Target: exosome complex component RRP4 from Entelegynae.

Target sequence: MYLSLKYGKLSQGVFVKVPSSLIQRHKIHFHNIVGGVQIILGNNGYIWISPTTGKDVETGGFAENLESISESDRENIVRLRNCILALVAHNKQLFSTIILYAYDASMSYNVKELRKPKIIEEVVYCVMQRIETEGI

Starting nanobody, numbered sequentially along the chain: QVQLQESGGGLVQAGGSLRLSCAASGSDLPYLVMGWYRQAPGKQRELVAAIGYFGGTRYANSVKGRFTISRDNAANTVYLQMNSLKPEDTAVYYCNVQAVRGRSGLESYWGQGTQVTVSS

A model of the two together, with the target as the first chain:
């Protein structure tokens, strides 16, 4: 099954399915800290990562399909997906700040490296140290 | 509220250099990623460079090797050293600073922009 067909925006973003036990009971929607990328954390465990578009209106119009995604935004979408998957691999509850800390820590690595178990472990360690130090 | 003070823009000949700076003040929040974006007339705003709290950097392909981003965490200031400037670098450059508040607060702040003009 193609997740993008379910949401009608295949070329603009990615879906990530995670255990719903790692997501808060209410939907979280926030905009990315680097570039024009947004994240929607659904309480059912589906996470949508896409370019930030102007109005959040459900449209089937061709005008939206003509907008291009910058290379920087495409890299950010993949990086955020990999950060979320890294946190999930270590069974961390997802909230806005932990995802942002993972993104920040991941910036020391090439996006492709974020699939390697040792790199994932280092990113998660950095994140958890920062959460503890800042008392969050 | 966080205040951003941008400086360092201006007019420069092709091949020249400029150094942008952006100082954040008015909050004791932890700042995360700081960066520079640019927008030329008729174009979308694009990322130029970003730097994380621990010094990880990202650059647009069009500026790699010519621009260097750095930050001073004690002064909450981000810098962009721009060397070997080209006419296509002409744009308004915007500082962006992001901070977190607790577990769910994300705050993003934009500078008012500084013009960089590169003449041939």
């Amino acid at each position: 099954m193609y997740l993008s067909l379910k949401y009608g925006k295949l070329s603009q973003g990615v879906f990530v399915k995670v255990p719903s036990s790692l997501i808060q009971r209410h939907k979280i929607h926030f905009h990315n800290i680097v570039g024009g990328v947004q994240i929607i954390l659904g309480n059912n465990g589906y996470i949508w990562i896409s370019p930030t578009t102007g109005k959040d209106v459900e449209t089937g119009g061709f005008a939206e399909n003509l907008e291009s995604i910058s290379e920087s935004d495409r890299e950010n979408i993949v990086r955020l997906r990999n950060c979320i998957l890294a946190l999930v691999a270590h069974n961390k509850q997802l909230f806005s700040t932990i995802i942002l800390y993972a993104y920040d820590a991941s910036m020391s690595y090439n996006v492709k490296e974020l699939r390697k178990p040792k790199i994932i472990e280092e990113v998660v360690y950095c994140v958890m140290q920062r959460i503890e130090t800042e008392g969050i | 509220q966080v205040q951003l003070q941008e400086s360092g823009g201006g007019l420069v000949q092709a091949g020249g250099s400029l150094r942008l700076s952006c100082a954040a003040s008015g909050s004791d929040l932890p700042y995360l990623v700081m960066g520079w974006y640019r927008q030329a007339p008729g174009k979308q705003r694009e990322l130029v460079a970003a730097i994380g709290y621990f010094g990880g950097t990202r650059y647009a392909n069009s500026v790699k090797g010519r621009f260097t981003i750095s930050r001073d965490n004690a002064a909450n200031t981000v810098y962009l050293q721009m060397n070997s400037l080209k006419p296509e670098d002409t744009a308004v450059y915007y500082c962006n600073v992001q901070a977190v508040r607790g577990r769910s607060g994300l705050e993003s702040y934009w500078g008012q922009g500084t013009q960089v003009t590169v003449s041939s």

All structures and binding effects described here were inferred by computation, not observed in experiments.

## Trial 1: A50V and R103Q

The edits were A50→V/R103→Q. In CDR2, A50 grazed target V34 and M107. In CDR3, R103 lay against target F95 and hydrogen-bonded to T97 and the I136 backbone.

The variant was predicted to bind less strongly than the parent sequence and was dropped. V50 packed against target M107. Q103 kept F95 but lost part of the hydrogen bonding, perhaps for lack of reach, though either edit could have been responsible.

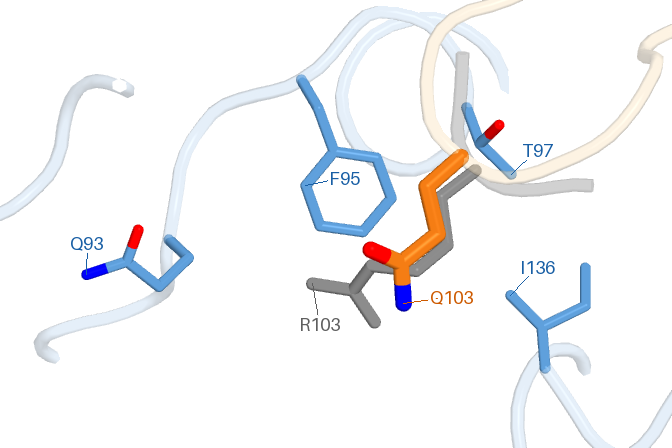
R103→Q near target F95, T97 and I136, with the old side chain gray, the new one orange and target residues blue. Here and below, any dashes link polar atoms that lie close in one sampled model; the discussion ignores those that don't recur across predictions.

## Trial 2: G52K

G52→K replaced a CDR2 glycine that lightly touched target D104 and M107.

The edit made predicted binding far worse, and no reliable bound structure emerged. Lysine might have paired with the acidic D104, but there was probably no room for it against that helix.

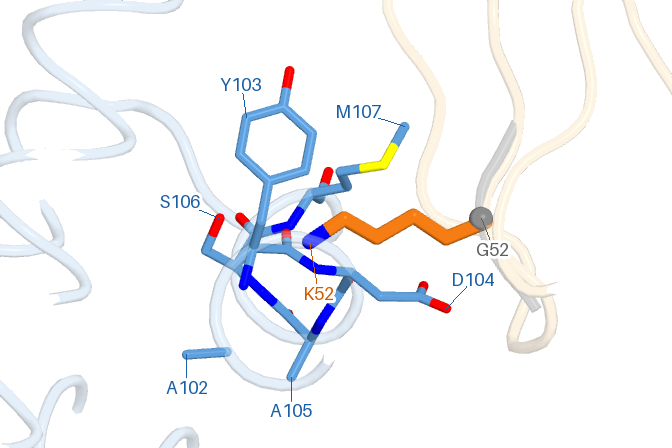
G52→K laid onto the parent's pose, beside target A102 to M107.

## Trial 3: G56E and R58I

G56→E/R58→I changed CDR2. G56 skimmed target M107 and S108. R58 lay against target E75 and M107, formed a salt bridge with E75 and hydrogen-bonded to N76 and Y103, with the like-charged R79 nearby.

The pair yielded a binder expected to grip far less firmly than the parent sequence, with no dependable placement. Isoleucine cannot make side-chain hydrogen bonds, and glutamate may have crowded the helix; the effects were not separated.

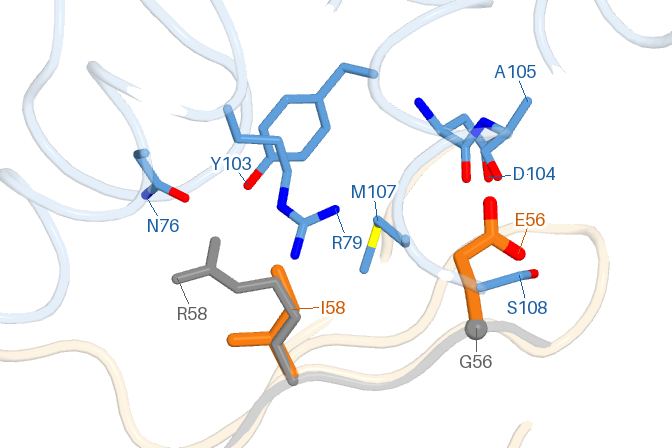
G56→E/R58→I laid onto the parent's pose, near target N76, R79, Y103, M107 and S108.

## Trial 4: V33P

V33→P altered a CDR1 residue that packed against target I33, Y103 and M107.

Following this edit, the binder was predicted to bind more strongly, and it became the parent sequence. P33 only brushed target L100 and D104. Binder L29 gained contact with target E134 and binder L106 with target S96, while a few other contacts lapsed. Proline may have steadied the loop, since its own contacts did not explain the gain.

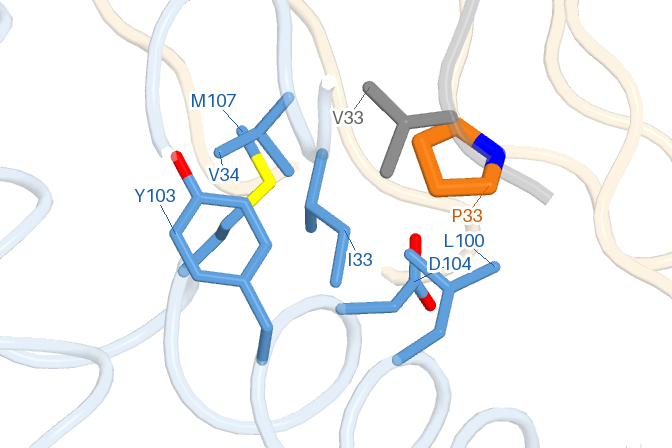
V33→P among target I33, V34, L100, Y103, D104 and M107.

## Trial 5: Y31D and R103T

In Y31→D/R103→T, CDR1's Y31 had no lasting target contact. R103 rested on target F95 and I136 and hydrogen-bonded to S96, T97 and I136.

Carrying both edits, the binder was greatly impaired in predicted binding. D31 formed a salt bridge with target R130 but sat near the like-charged E134. T103 lost hold of the target, and binder G102 lost its bond to T97. Loosening of the CDR3 tip plausibly outweighed the new charge pair.

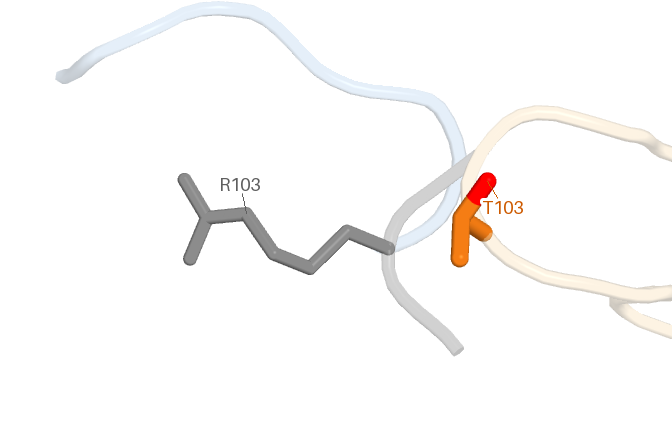
R103→T, with the old binder laid onto the new pose and no target residue close enough to draw.

## Trial 6: R103L

R103→L alone changed the arginine that engaged target F95, S96, T97 and I136.

This variant was computed to bind less strongly than the parent sequence. L103 kept only backbone hydrogen bonds to target S96, and binder V100 came off target Y101. The site apparently needed arginine's combination of length and a polar tip, which a shorter hydrophobic side chain could not supply.

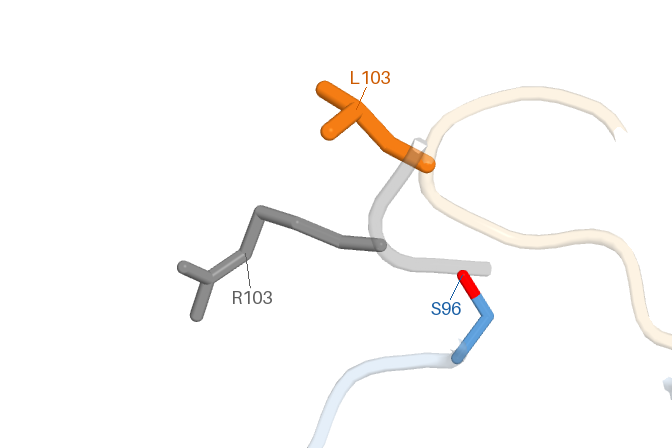
R103→L beside target S96, with the old binder laid onto the new pose.

## Trial 7: F54N, R58H and R103V

F54→N/R58→H/R103→V spanned CDR2 and CDR3. F54 grazed target D104 and S108, R58 engaged target S72, E75, N76, Y103 and M107, and R103 held target F95 to T97 and I136.

The edits made predicted binding much worse and left the complex unresolved. Losing R103 probably contributed, given trial 6, but the other edits may have added to it.

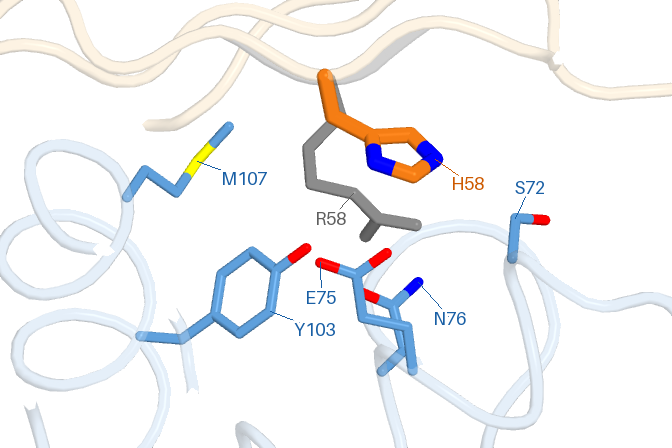
R58→H laid onto the parent's pose, near target S72, E75, N76, Y103 and M107.

## Trial 8: L29F, G52D and R103G

The edits were L29→F/G52→D/R103→G. CDR1's L29 lay against target E134, G52 sat close to target D104 and M107, and R103 held the patch around target F95.

They yielded a binder predicted to grip far less firmly, with no credible bound arrangement. Aspartate at 52 would have faced the like-charged D104, and glycine at 103 removed the side chain entirely. Either could have been enough.

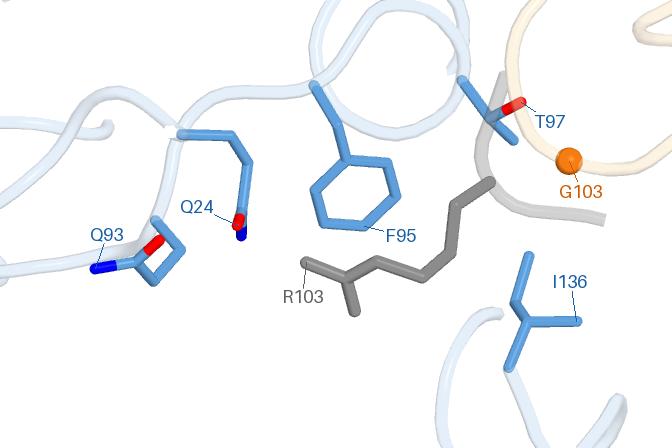
R103→G laid onto the parent's pose, near target Q24, Q93, F95, T97 and I136.

## Trial 9: R58N

R58→N shortened the residue that formed a salt bridge with target E75, lay against M107 and hydrogen-bonded to S72, N76 and Y103.

Following the edit, predicted binding was about as strong as before, and the parent sequence stayed. N58 kept only a hydrogen bond to target N76. The salt bridge thus appeared dispensable, perhaps because nearby target R79 offset the benefit of a positive charge.

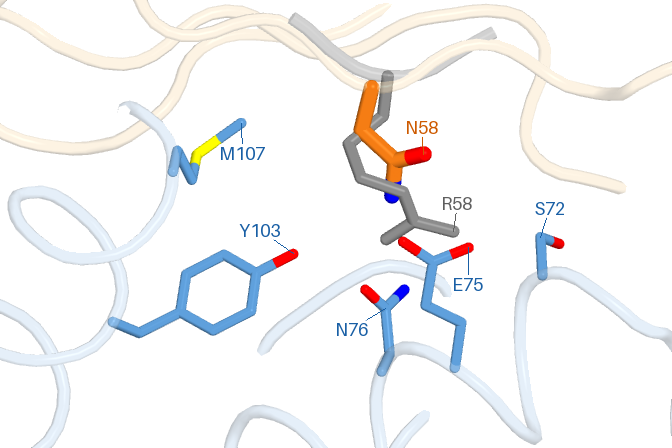
R58→N among target S72, E75, N76, Y103 and M107.

## Trial 10: A50I, G52H and Y53K

A50→I/G52→H/Y53→K all fell in CDR2. A50 and G52 skimmed target M107, G52 also bordered target D104, and the Y53 backbone hydrogen-bonded to D104.

Carrying these, the binder was severely impaired in predicted binding and could not be placed reliably. Added bulk at 52 was a likely cause, as in trial 2, although it was not isolated here.

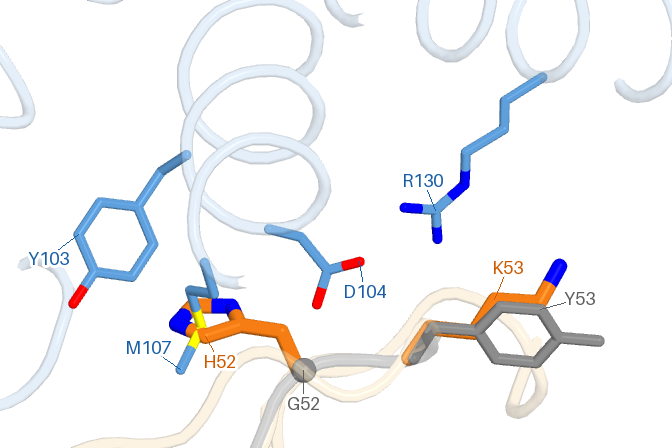
G52→H/Y53→K laid onto the parent's pose, near target Y103, D104, M107 and R130.

## Trial 11: L29N and S104Q

In L29→N/S104→Q, L29 had rested on target E134, and CDR3's S104 had bonded through its backbone to target S96.

The variant was predicted to bind about as strongly as the parent sequence and was not kept. N29 drew back from E134, while Q104 retained the backbone bond and added packing on target F95. The changes may have cancelled, or each mattered little.

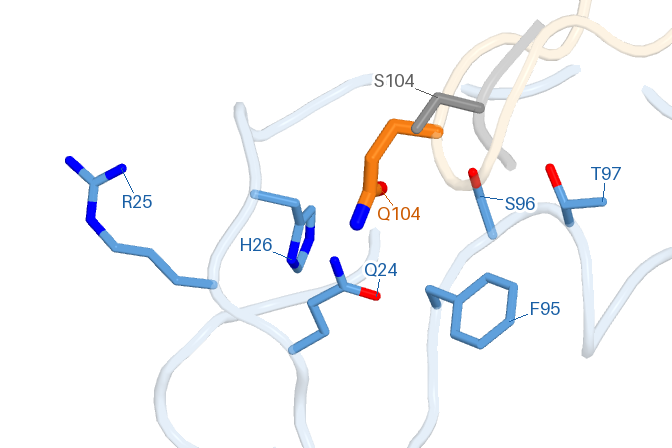
S104→Q near target Q24, R25, H26, F95, S96 and T97.

## Trial 12: F54R and S108Q

F54→R/S108→Q changed two loosely engaged residues. F54 brushed target D104 and S108, and the binder's own S108, in CDR3, had no persistent contact.

The edits made predicted binding better, and both entered the parent sequence. R54 packed against target C126. Q108 lay against target G35 and hydrogen-bonded to its backbone. Both longer side chains apparently reached previously unused surface, so neither could be credited alone.

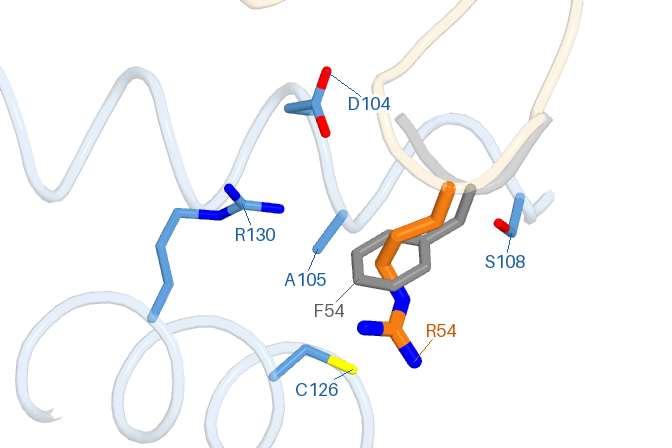
F54→R near target D104, A105, S108, C126 and R130.

## Trial 13: I51T, Y53E and V100P

The edits were I51→T/Y53→E/V100→P. I51 grazed target M107, Y53 bonded to target D104 and lay against R130, and CDR3's V100 packed on target T97 and Y101.

They yielded a binder expected to grip far less firmly, in a different orientation. E53 now met target F95 to T97, T51 brushed I136, and P100 only skimmed I33 and L100. Acid near target D104, or proline reshaping CDR3, may have disfavored the original arrangement.

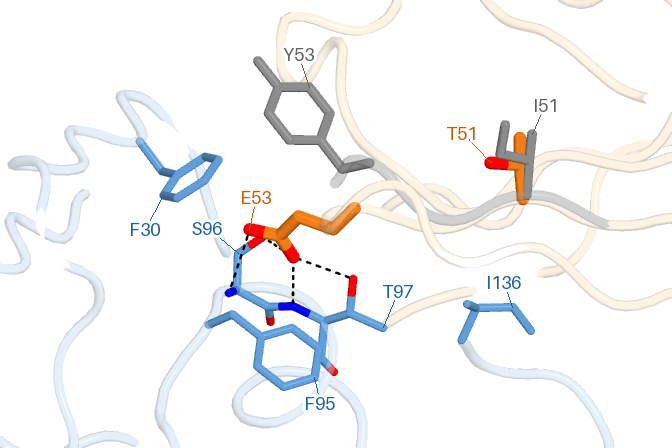
I51→T/Y53→E near target F30, F95, S96, T97 and I136, with the old binder laid onto the new pose.

## Trial 14: G52N

G52→N put a small amide on the glycine bordering target D104 and M107.

Following this edit, the binder was predicted to bind more weakly. N52 packed against both residues and hydrogen-bonded to the D104 backbone, but binder L29, P33 and R58 lost packing on target E134, V34 and E75, respectively. Even this side chain seemed to nudge the binder out of position, though less harmfully than lysine.

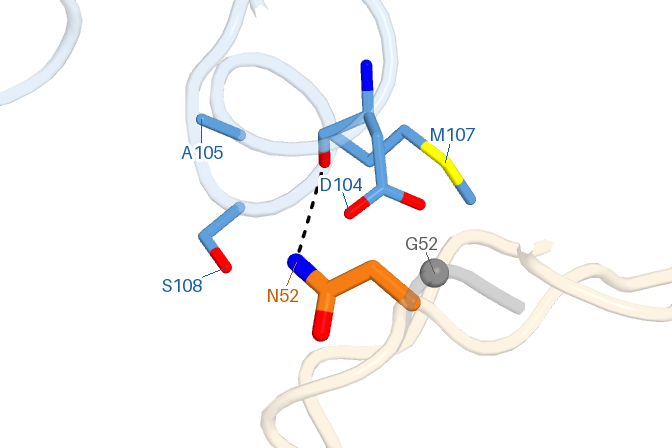
G52→N beside target D104, A105, M107 and S108.

## Trial 15: P33I, V100K and L106R

P33→I/V100→K/L106→R changed three nonpolar residues. P33 lay against target V34 and M107, V100 against target T97 and Y101, and CDR3's L106 against target I33, S96, T97 and L100.

Carrying them, the binder was heavily impaired in predicted binding, with no trustworthy complex. Burying two positive charges on largely hydrophobic surface was probably costly, and the proline from trial 4 was also gone.

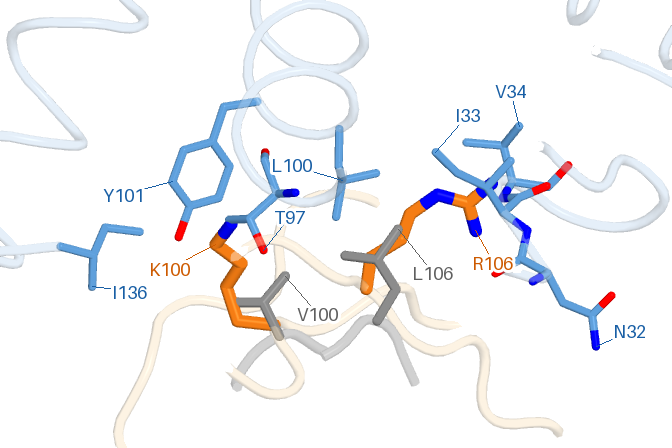
V100→K/L106→R laid onto the parent's pose, near target I33, V34, T97, L100 and Y101.

## Trial 16: Y53N, R54Q and N96Q

In Y53→N/R54→Q/N96→Q, Y53 had contacted target D104 and R130, R54 had packed on target C126, and CDR3's N96 had grazed target G35.

The variant was computed to bind less strongly than the parent sequence. N53 kept the backbone bond to D104 but left R130, Q54 only brushed D104 and C126, and Q96 remained peripheral. Binder Q108 also lost target G35. Erosion of the contacts gained in trial 12 may explain the decline.

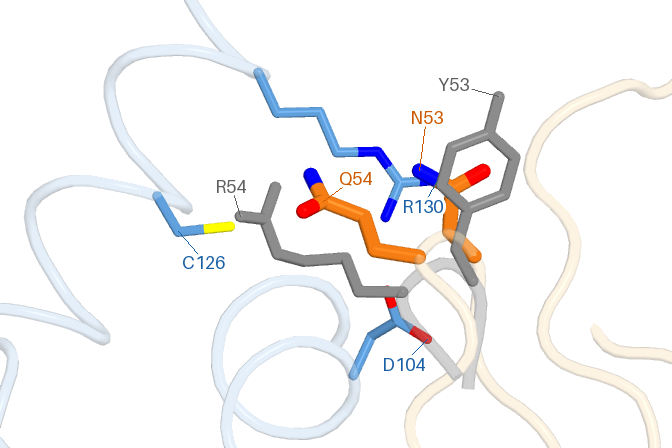
Y53→N/R54→Q near target D104, C126 and R130.

## Trial 17: Y53S and E107Y

The edits were Y53→S/E107→Y. Y53 bonded through its backbone to target D104 and lay against R130, while CDR3's E107 made no stable contact.

They left predicted binding about the same, and neither was retained. S53 gave up R130 but kept the backbone bond and added a side-chain bond to D104, a plausibly even exchange. Y107 stayed clear of the target.

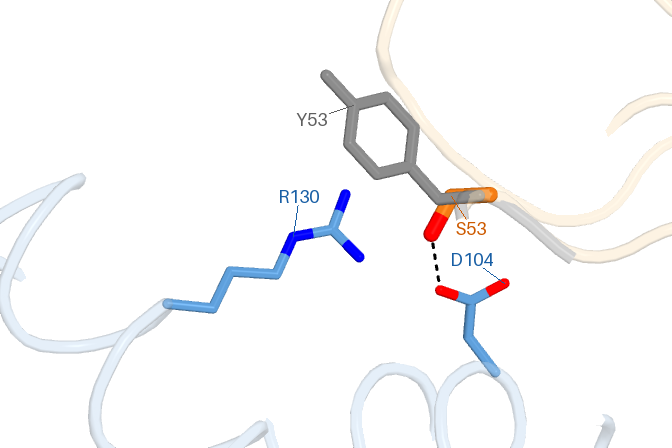
Y53→S beside target D104 and R130.

## Trial 18: P30I, Q98N and E107Y

P30→I/Q98→N/E107→Y involved CDR1 and CDR3. P30 skimmed target R130 and E134, Q98 bonded to the target V34 backbone and lay against L100, and E107 had no lasting contact.

The edits yielded a binder predicted to grip more firmly than the parent sequence, and all were kept. I30 packed on target E134 as binder L29 left it. N98 kept the glutamine's contacts and added packing on V34, while Y107 again made none. Binder L32 and P33 settled onto target L100. The shorter amide may have allowed closer seating, but no edit was isolated.

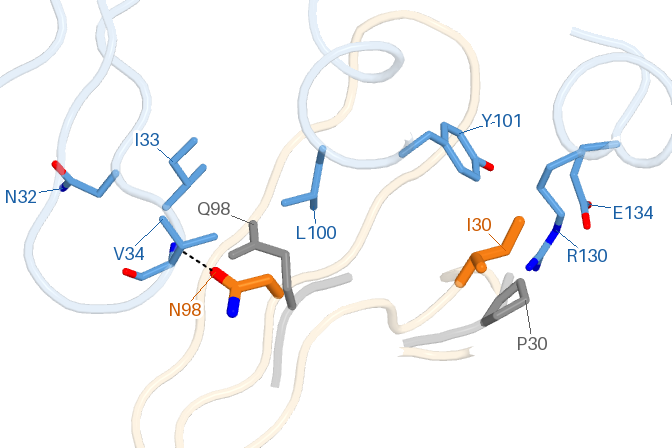
P30→I/Q98→N near target I33, V34, L100, Y101, R130 and E134.

## The resulting design

The best design came from trial 18 and carried P30→I/V33→P/F54→R/Q98→N/E107→Y/S108→Q. It was predicted to bind far better than the starting nanobody, with a confidently modelled interface.

Final sequence: QVQLQESGGGLVQAGGSLRLSCAASGSDLIYLPMGWYRQAPGKQRELVAAIGYRGGTRYANSVKGRFTISRDNAANTVYLQMNSLKPEDTAVYYCNVNAVRGRSGLYQYWGQGTQVTVSS

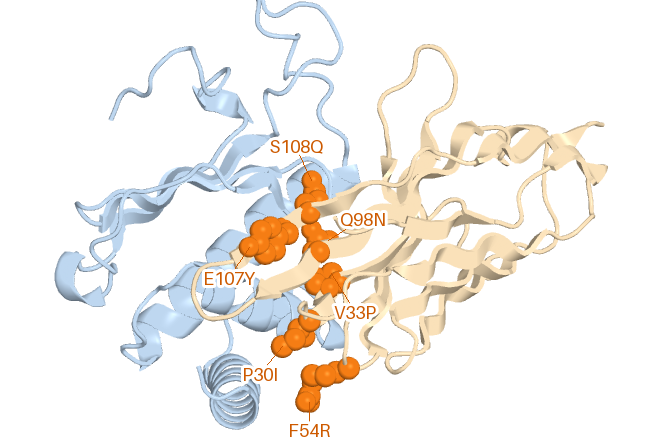
The whole final complex, with the target pale blue, the binder pale orange and side chains that differ from the start as orange spheres.

## What the predictions favored

The predictions favored nonpolar residues over target I33, L100, Y101, Y103 and M107, supplied by binder L32, P33, V100 and L106. Proline at 33 was the only improvement traced to a single edit. At the CDR3 tip they favored arginine at 103, reaching target F95 to T97 and I136; every variant replacing it fared worse.

Hydrogen-bonding side chains at binder 37, 98 and 108 suited the exposed backbone of target V34 and G35. Binder I30 and R54 extended the interface to target E134 and C126, though each arrived with other edits. Position 58 accepted arginine or asparagine, both bonding to target N76, and position 53 accepted tyrosine or, alongside E107→Y, serine.

The clearest thing to avoid was replacing binder G52, beside target D104 and M107. Charges at binder 100 and 106, proline at 100 and extra bulk at 50 also looked unfavorable, though they were tested only in combinations.